# Designing a minibinder against a Tle cognate immunity protein

The target is the Tle cognate immunity protein 4 C-terminal domain-containing protein from Pandoraea sp.

Target sequence: MDQYPDLGLRIYSKALTPDGSDKTLLERAAQVESQFSVDVLRKGNVALADMAAQEWLTTGSDKHDNLTLLFRVESMRADPSFVRPLISIKLKTGGQLTGGPGEGKYVASSLTPREAIALWDAIVSSIRVRPNAVRSASSSDQSV

Starting binder: DYDAIDATQAIEVIKKAGFKYAIIELDFLKDLGLKDPKIELENRYKVEILEKIDDNTFFARLN

This is the structural model for those sequences.
């Protein structure tokens, strides 16, 4: 097979620092944008798994002039005393491959920005959080 | 609380978009205690895992 994946998808859950010192995605984005030239396709508030979240959709070019797309969303904690996981999603197309066949090589995005945004919106709207499941003790019929 | 996130529909979206392959990282997998992670993930997400890159990251054929 001569195809290298230009698509990477990262989904993870993290606890926030209890003292509330974590910067939001858009606060961190503003720092990057103040220091570097960043091509922003879209940023703002969005819903993720029925939680308030922020998204930051960027485009660029790698050193070989390949189109690259990097889209991020992070859920927000509205109440620092309430323990819920932070959901974070990153979608990457194009750029330097970071794993798999062809690791280290540079590829162009197979998607235009418009196509990637449509895919992104579908991905973000698809994420669910399962209600109150006990991880290893019971894999059945638990409810919130 | 990593097992609360369900990525099944997100992976279906990528399949329906026509991607044959993807690098998929799901950092909550390391905490699930899976007996056979490759087979269980293939069944859960309906993909073929061609390479385990690390404990949470896979090169997958989506078909």
């Amino acid at each position: 097979m001569d195809q290298y994946p230009d698509l990477g998808l990262r989904i993870y859950s993290k606890a926030l620092t209890p003292d509330g010192s974590d910067k939001t995605l858009l606060e961190r984005a503003a720092q990057v944008e103040s220091q570097f030239s960043v091509d922003v396709l879209r940023k703002g508030n969005v819903a993720l798994a029925d939680m308030a979240a922020q998204e930051w959709l960027t485009t660029g070019s790698d050193k070989h002039d390949n189109l690259t797309l990097l889209f991020r969303v992070e859920s927000m904690r509205a109440d620092p005393s309430f323990v819920r996981p932070l959901i974070s999603i990153k979608l990457k197309t194009g750029g330097q491959l970071t794993g798999g066949p062809g690791e280290g090589k540079y590829v162009a995005s197979s998607l235009t920005p418009r196509e990637a945004i449509a895919l992104w919106d579908a991905i973000v709207s698809s994420i669910r959080v399962r209600p109150n499941a006990v991880r290893s003790a019971s894999s059945s019929d638990q409810s919130v | 609380d990593y097992d609360a996130i369900d990525a099944t529909q997100a992976i279906e979206v990528i399949k329906k978009a026509g991607f044959k392959y993807a690098i998929i990282e799901l950092d909550f997998l390391k905490d699930l205690g899976l007996k056979d992670p490759k087979i269980e993930l293939e069944n859960r997400y309906k993909v073929e895992i061609l390479e385990k890159i690390d404990d949470n990251t896979f090169f997958a054929r989506l078909n």

All structures and binding effects here are computed, not measured.

## Round 1

What happens when binder alanine 7 is mutated to histidine?

Prediction: Computed binding drops steeply. Ala7 sits in a loop, grazing target Ile11. With histidine no reliable complex emerges, suggesting too little room for a ring.

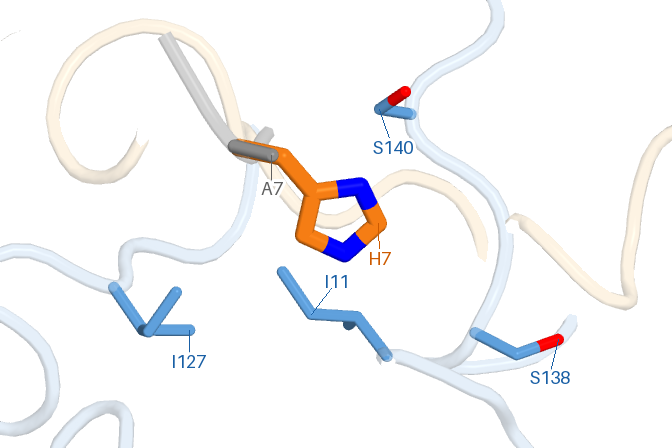
Alanine 7 to histidine near target Ile11 and Ile127, with the old side chain gray, the new orange and target residues blue. Each close-up shows one of several predicted models, with close polar atoms joined by dashes; the discussion ignores those that don't recur across predictions.

## Round 2

How does the starting binder fare with leucine 26 to threonine and glutamate 51 to proline?

Prediction: It scores far lower, and its placement becomes uncertain. Leu26 lay against target Ile11, while Glu51 brushed target Gly100 and Pro101. Threonine offers less hydrophobic surface and proline can disrupt a strand, so either could be responsible.

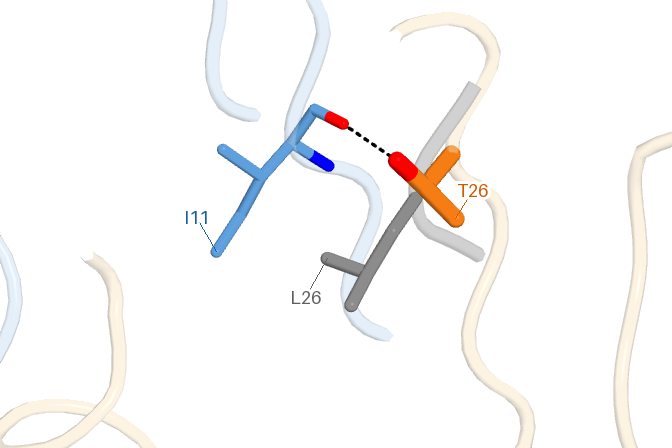
Leucine 26 to threonine beside target Ile11.

## Round 3

What about aspartate 27 to histidine with aspartate 31 to glutamate?

Prediction: Computed binding is essentially unchanged, and the starting design stays. His27 keeps the backbone hydrogen bonding to target Ile11 and the contact with target Tyr12. Neither residue at loop position 31 engages the target steadily.

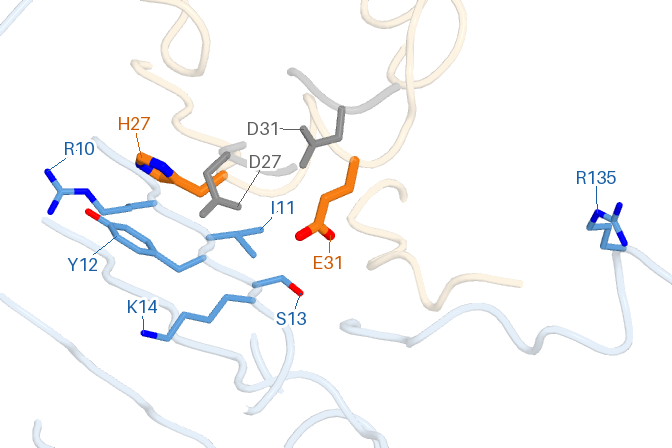
Aspartate 27 to histidine and aspartate 31 to glutamate near target Ile11 and Tyr12.

## Round 4

What follows from isoleucine 14 to glycine and phenylalanine 59 to leucine?

Prediction: Predicted affinity falls sharply. Glycine gives up the first helix's contact with target Leu7, Leu9 and Ile123, whereas Leu59 still meets target Pro5 and Pro101. The lost hydrophobic packing is the likelier cause, though it is not isolated.

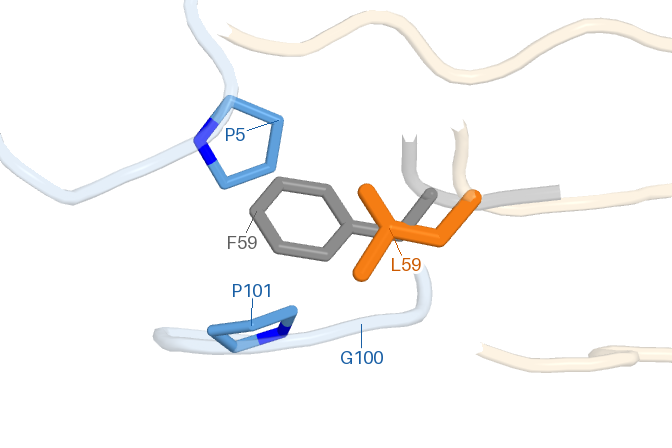
Phenylalanine 59 to leucine beside target Pro5 and Pro101.

## Round 5

How do isoleucine 5 to leucine and alanine 10 to glutamate affect binding?

Prediction: The variant scores far below the starting design, with no dependable binding arrangement. Ile5, in the first strand, rested on target Ser13 and Ile87, and the backbone of helical Ala10 hydrogen-bonded to target Ser126. Altered branching or a crowded charge could disturb this fit.

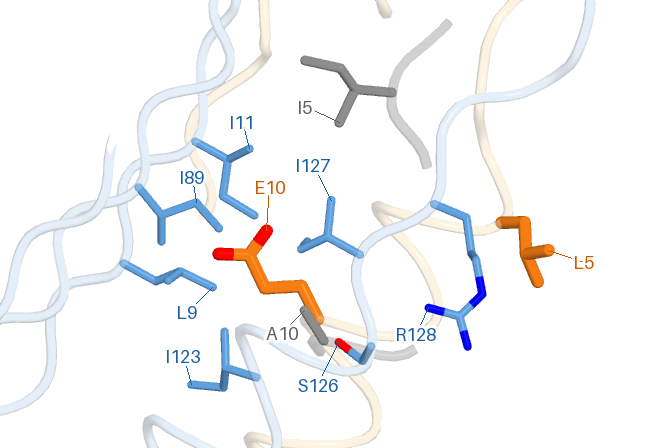
Isoleucine 5 to leucine and alanine 10 to glutamate, overlaid on the earlier pose, near target Ile89 and Ser126.

## Round 6

What is the effect of alanine 4 to leucine with isoleucine 24 to methionine?

Prediction: Computed binding goes down. Leu4 keeps the backbone pairing with target Arg130 and reaches target Ala133; position 24 still only skims target Leu9. Binder Ile5 gains target Ile11, but binder Ile14 loses target Leu9, perhaps a poor trade.

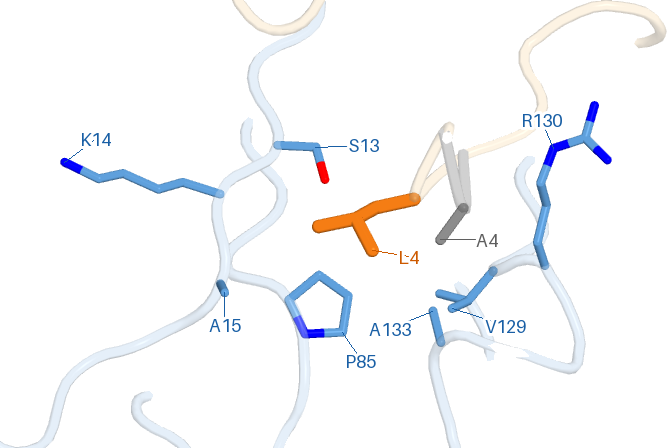
Alanine 4 to leucine near target Arg130 and Ala133.

## Round 7

What comes of aspartate 3 to tyrosine and phenylalanine 59 to tyrosine?

Prediction: Predicted affinity rises, making this the best design so far. Asp3 hardly reached target Arg130, but Tyr3 lies against target Arg84, Pro85, Val129 and Pro131. Tyr59 keeps its proline contacts, adds target Gly100 and hydrogen-bonds to the backbone of target Gln3. Binder Asp6 also gains a salt bridge to Arg130. Either tyrosine may contribute, and both carry forward.

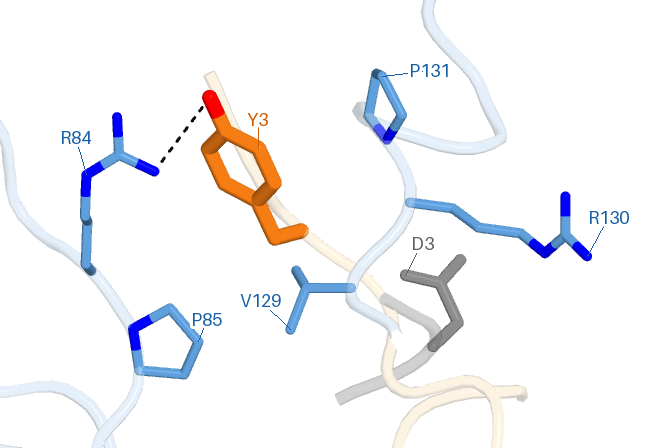
Aspartate 3 to tyrosine near target Pro85, Val129 and Pro131, with the old binder overlaid on the new pose.

## Round 8

How does this design respond to alanine 4 to glutamine and isoleucine 23 to glycine?

Prediction: It scores about the same, and neither mutation is kept. Gln4 still pairs with target Arg130, and Gly23 with target Leu7 and Leu9, although Ile23's contact with target Pro5 disappears. These backbone hydrogen bonds need no particular side chain, which may explain the tolerance.

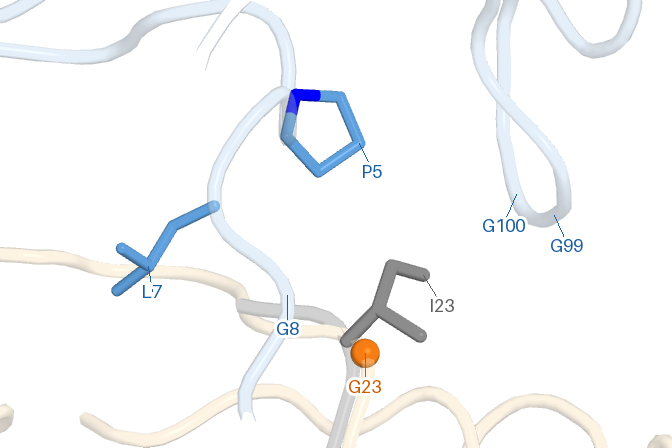
Isoleucine 23 to glycine near target Pro5, Leu7 and Gly99.

## Round 9

What happens with tyrosine 2 to histidine and phenylalanine 19 to tryptophan?

Prediction: The variant is predicted to bind more weakly. His2 loses tyrosine's packing and backbone pairing with target Asn132. In its loop, Trp19 keeps target Leu7 and Leu111 and adds target Asp6. The binder's own Asp6 loses its salt bridge to target Arg130, so the losses may outweigh the larger ring's reach.

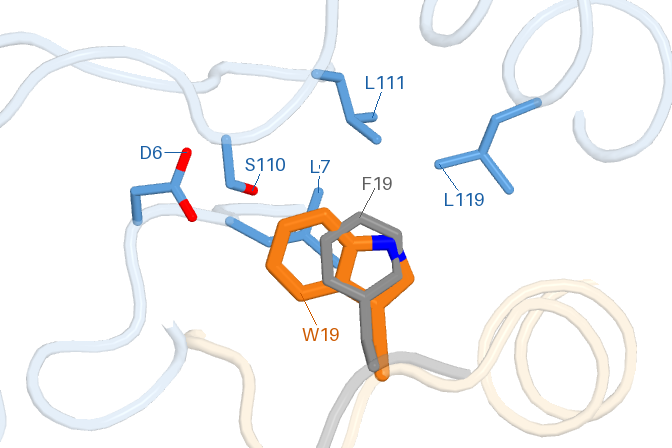
Phenylalanine 19 to tryptophan near target Asp6, Leu7 and Leu111.

## Round 10

What does isoleucine 14 to tryptophan do?

Prediction: Computed binding plunges, leaving no trustworthy complex. Isoleucine nestled among target Leu7, Leu9 and Ile123. Tryptophan is also hydrophobic, but probably too bulky for that space.

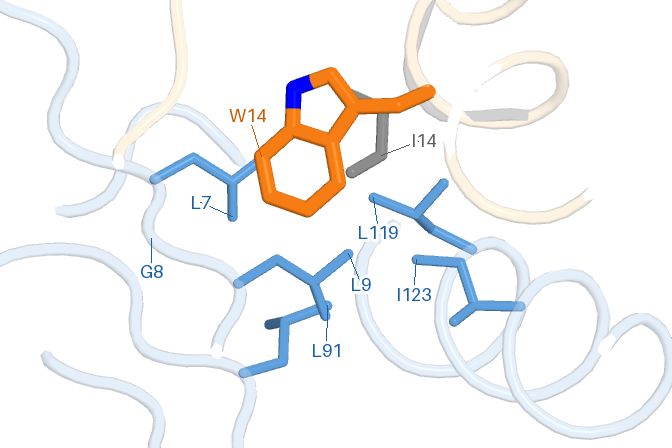
Isoleucine 14 to tryptophan among target Leu7, Leu9 and Ile123.

## Round 11

What about alanine 10 to asparagine?

Prediction: It scores far below the best design so far and cannot be placed reliably. Ala10's backbone bond to target Ser126 brings the helix close to the target, where a larger, polar side chain may not fit.

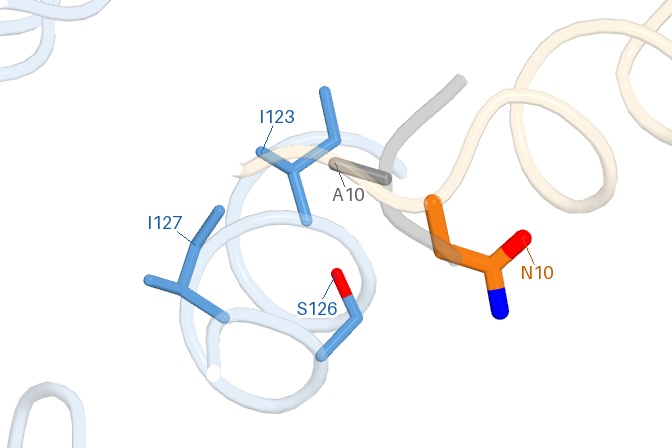
Alanine 10 to asparagine, overlaid on the earlier pose, near target Ile123 and Ser126.

## Round 12

What results from phenylalanine 19 to tryptophan with tyrosine 59 to histidine?

Prediction: Predicted affinity falls a long way. Trp19 adds target Asp6 and Ser110 to phenylalanine's contacts. His59 keeps target Pro5 but loses target Gly100, Pro101 and the hydrogen bond to Gln3. Those losses plausibly matter, though tryptophan appeared in round 9's weaker variant too.

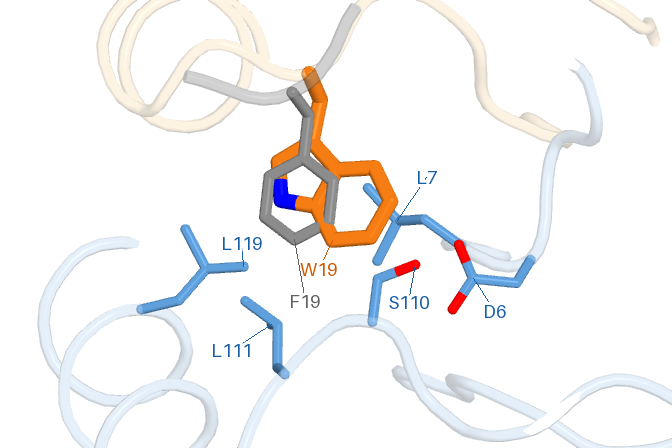
Phenylalanine 19 to tryptophan near target Leu7, Ser110 and Leu111.

## Round 13

How does alanine 10 to arginine fare?

Prediction: Computed binding goes far down, with no settled position on the target. Negative, neutral and positive replacements have now all accompanied large drops, pointing to size rather than charge as the constraint beside target Ser126.

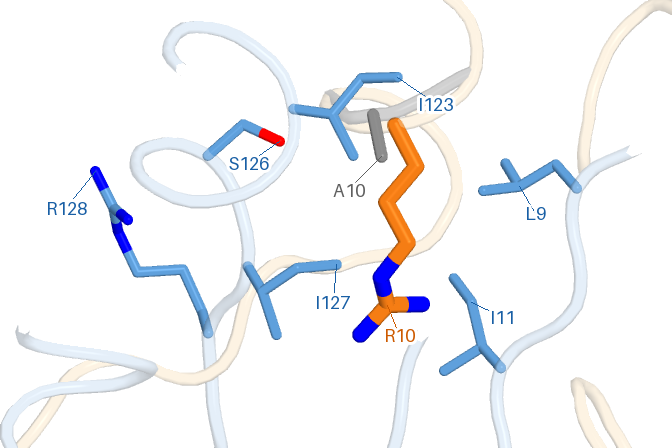
Alanine 10 to arginine, overlaid on the earlier pose, near target Ile123, Ser126 and Ile127.

## Round 14

What is the effect of alanine 4 to valine?

Prediction: It scores above the best design so far and replaces it. Val4 keeps the backbone pairing with target Arg130 and adds packing against target Arg130 and Asn132. Neighboring Tyr3 gains backbone bonding to target Val83. Valine's branched shape favors strands and may steady this segment.

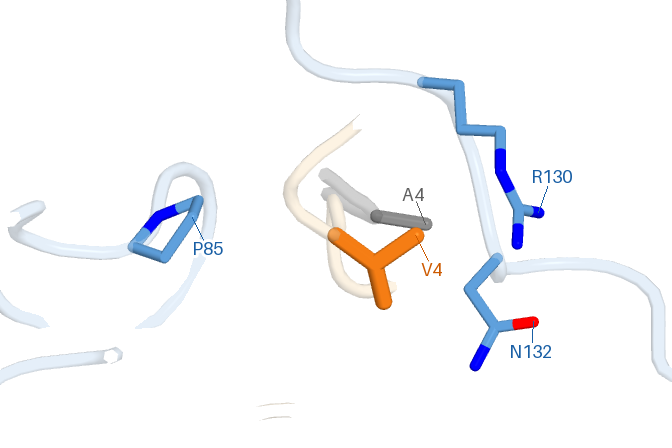
Alanine 4 to valine beside target Arg130 and Asn132.

## Round 15

What follows from aspartate 1 to leucine and tyrosine 3 to arginine?

Prediction: Predicted affinity falls. Leu1 meets target Val83 more fully than aspartate did, but Arg3 loses target Arg84 and Pro131, and its backbone pairing shifts from target Val83 to Phe82. Binder Glu25 also loses its salt bridge to target Arg10. A positive charge may suit this arginine-flanked patch poorly.

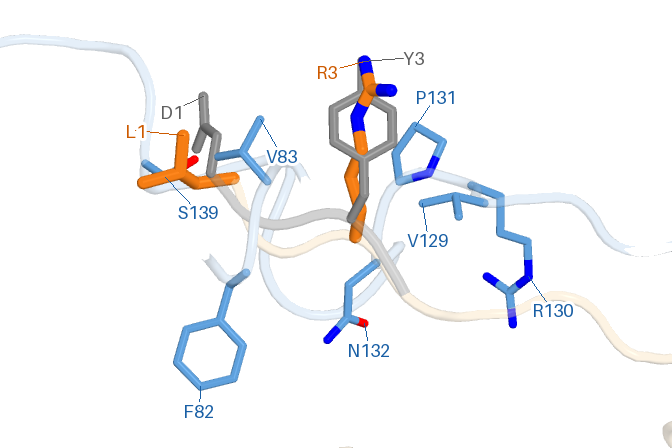
Tyrosine 3 to arginine and aspartate 1 to leucine near target Val83, Val129 and Arg130.

## Round 16

What happens with tyrosine 3 to leucine and arginine 44 to alanine?

Prediction: The variant is predicted to bind more weakly. Of tyrosine's broad footprint, Leu3 retains only target Val129. In the second helix, Ala44 removes a positive charge near target Arg130 but also the packing against it. Lost contact at either position could explain the decline.

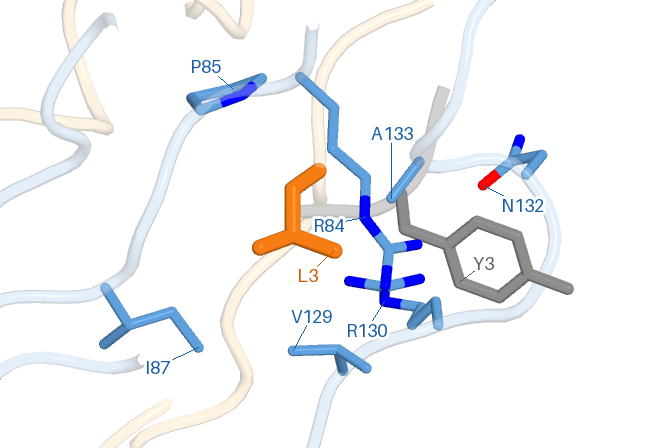
Tyrosine 3 to leucine near target Val129 and Arg130.

## Round 17

How do aspartate 27 to tyrosine and aspartate 31 to tyrosine affect binding?

Prediction: Computed binding goes down. Tyr27 still pairs with target Ile11 and touches target Tyr12, and now bonds backbone to backbone with target Ser13. Tyr31 loses a faint contact with Ser13. Other contacts shift both ways, leaving no clear explanation.

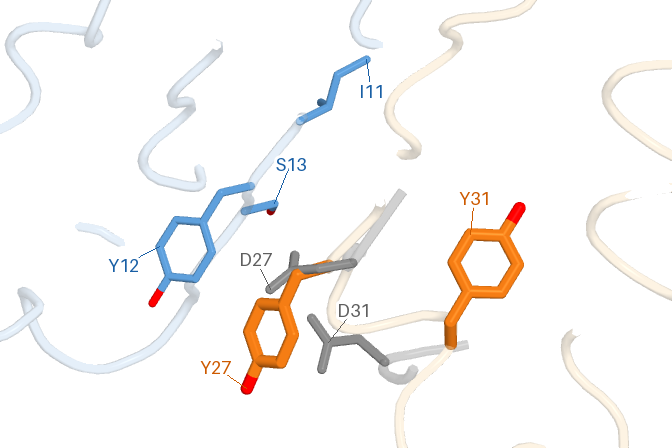
Aspartate 27 to tyrosine and aspartate 31 to tyrosine near target Ile11, Tyr12 and Ser13.

## Round 18

What comes of leucine 29 to aspartate and arginine 44 to tyrosine?

Prediction: Predicted affinity rises, and both mutations are kept. Loop residue Leu29 had no lasting contact, whereas Asp29 pairs with target Ser13, rests against target Lys14 and hydrogen-bonds to the backbone of target Ala15. Tyr44 preserves packing on target Arg130 without the like charge. Added hydrogen bonding and reduced repulsion may both help.

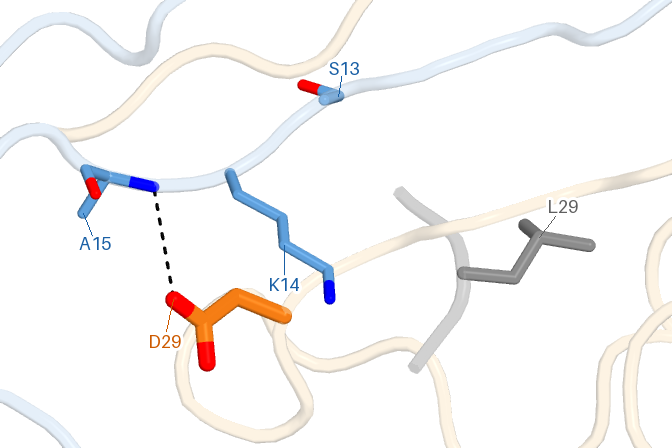
Leucine 29 to aspartate near target Ser13, Lys14 and Ala15, with the old binder overlaid on the new pose.

## The overall best design

Round 18 gives the best design, which scores far above the start and has a confidently modelled interface. It carries aspartate 3 to tyrosine, alanine 4 to valine, leucine 29 to aspartate, arginine 44 to tyrosine and phenylalanine 59 to tyrosine.

Final binder: DYYVIDATQAIEVIKKAGFKYAIIELDFDKDLGLKDPKIELENYYKVEILEKIDDNTFYARLN

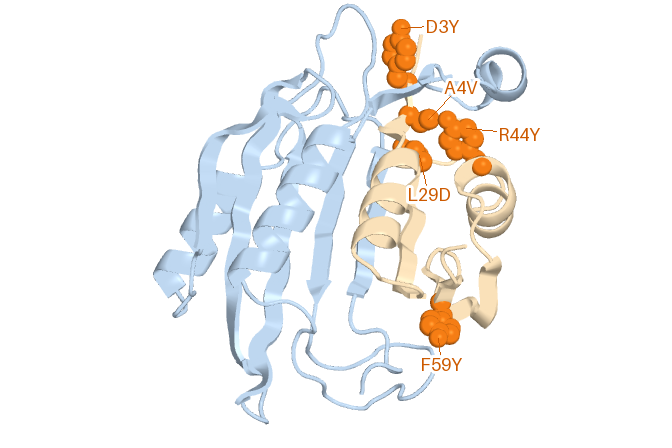
The final complex, with the target pale blue, the binder pale orange and side chains that differ from the start as orange spheres.

## What this target wants from a binder

The predictions favor backbone pairing along two target strands: binder positions 4 and 6 with target Arg130 and Arg128, and positions 23, 25, 27 and 29 with target Leu7 through Ser13. Valine suits position 4, and aspartate appears to suit position 29.

Hydrophobic packing supports this pairing. The favored design keeps Ile5 against target Ile87 and Ile89, Leu26 against target Ile11, medium-sized Ile14 among target Leu7, Leu9 and Ile123, and Phe19 against target Leu111. Tyrosines at 3, 44 and 59 cover target Val129 to Pro131 and the patch around target Pro5 and Pro101, although each arrived alongside another mutation.

The predictions argue most clearly against enlarging Ala7 or Ala10, or putting tryptophan at 14. Paired mutations also caution against glycine at 14, tryptophan at 19, replacing Tyr3, and histidine at 59. Positive charge near target Arg130 is probably best avoided, provided the packing there is preserved.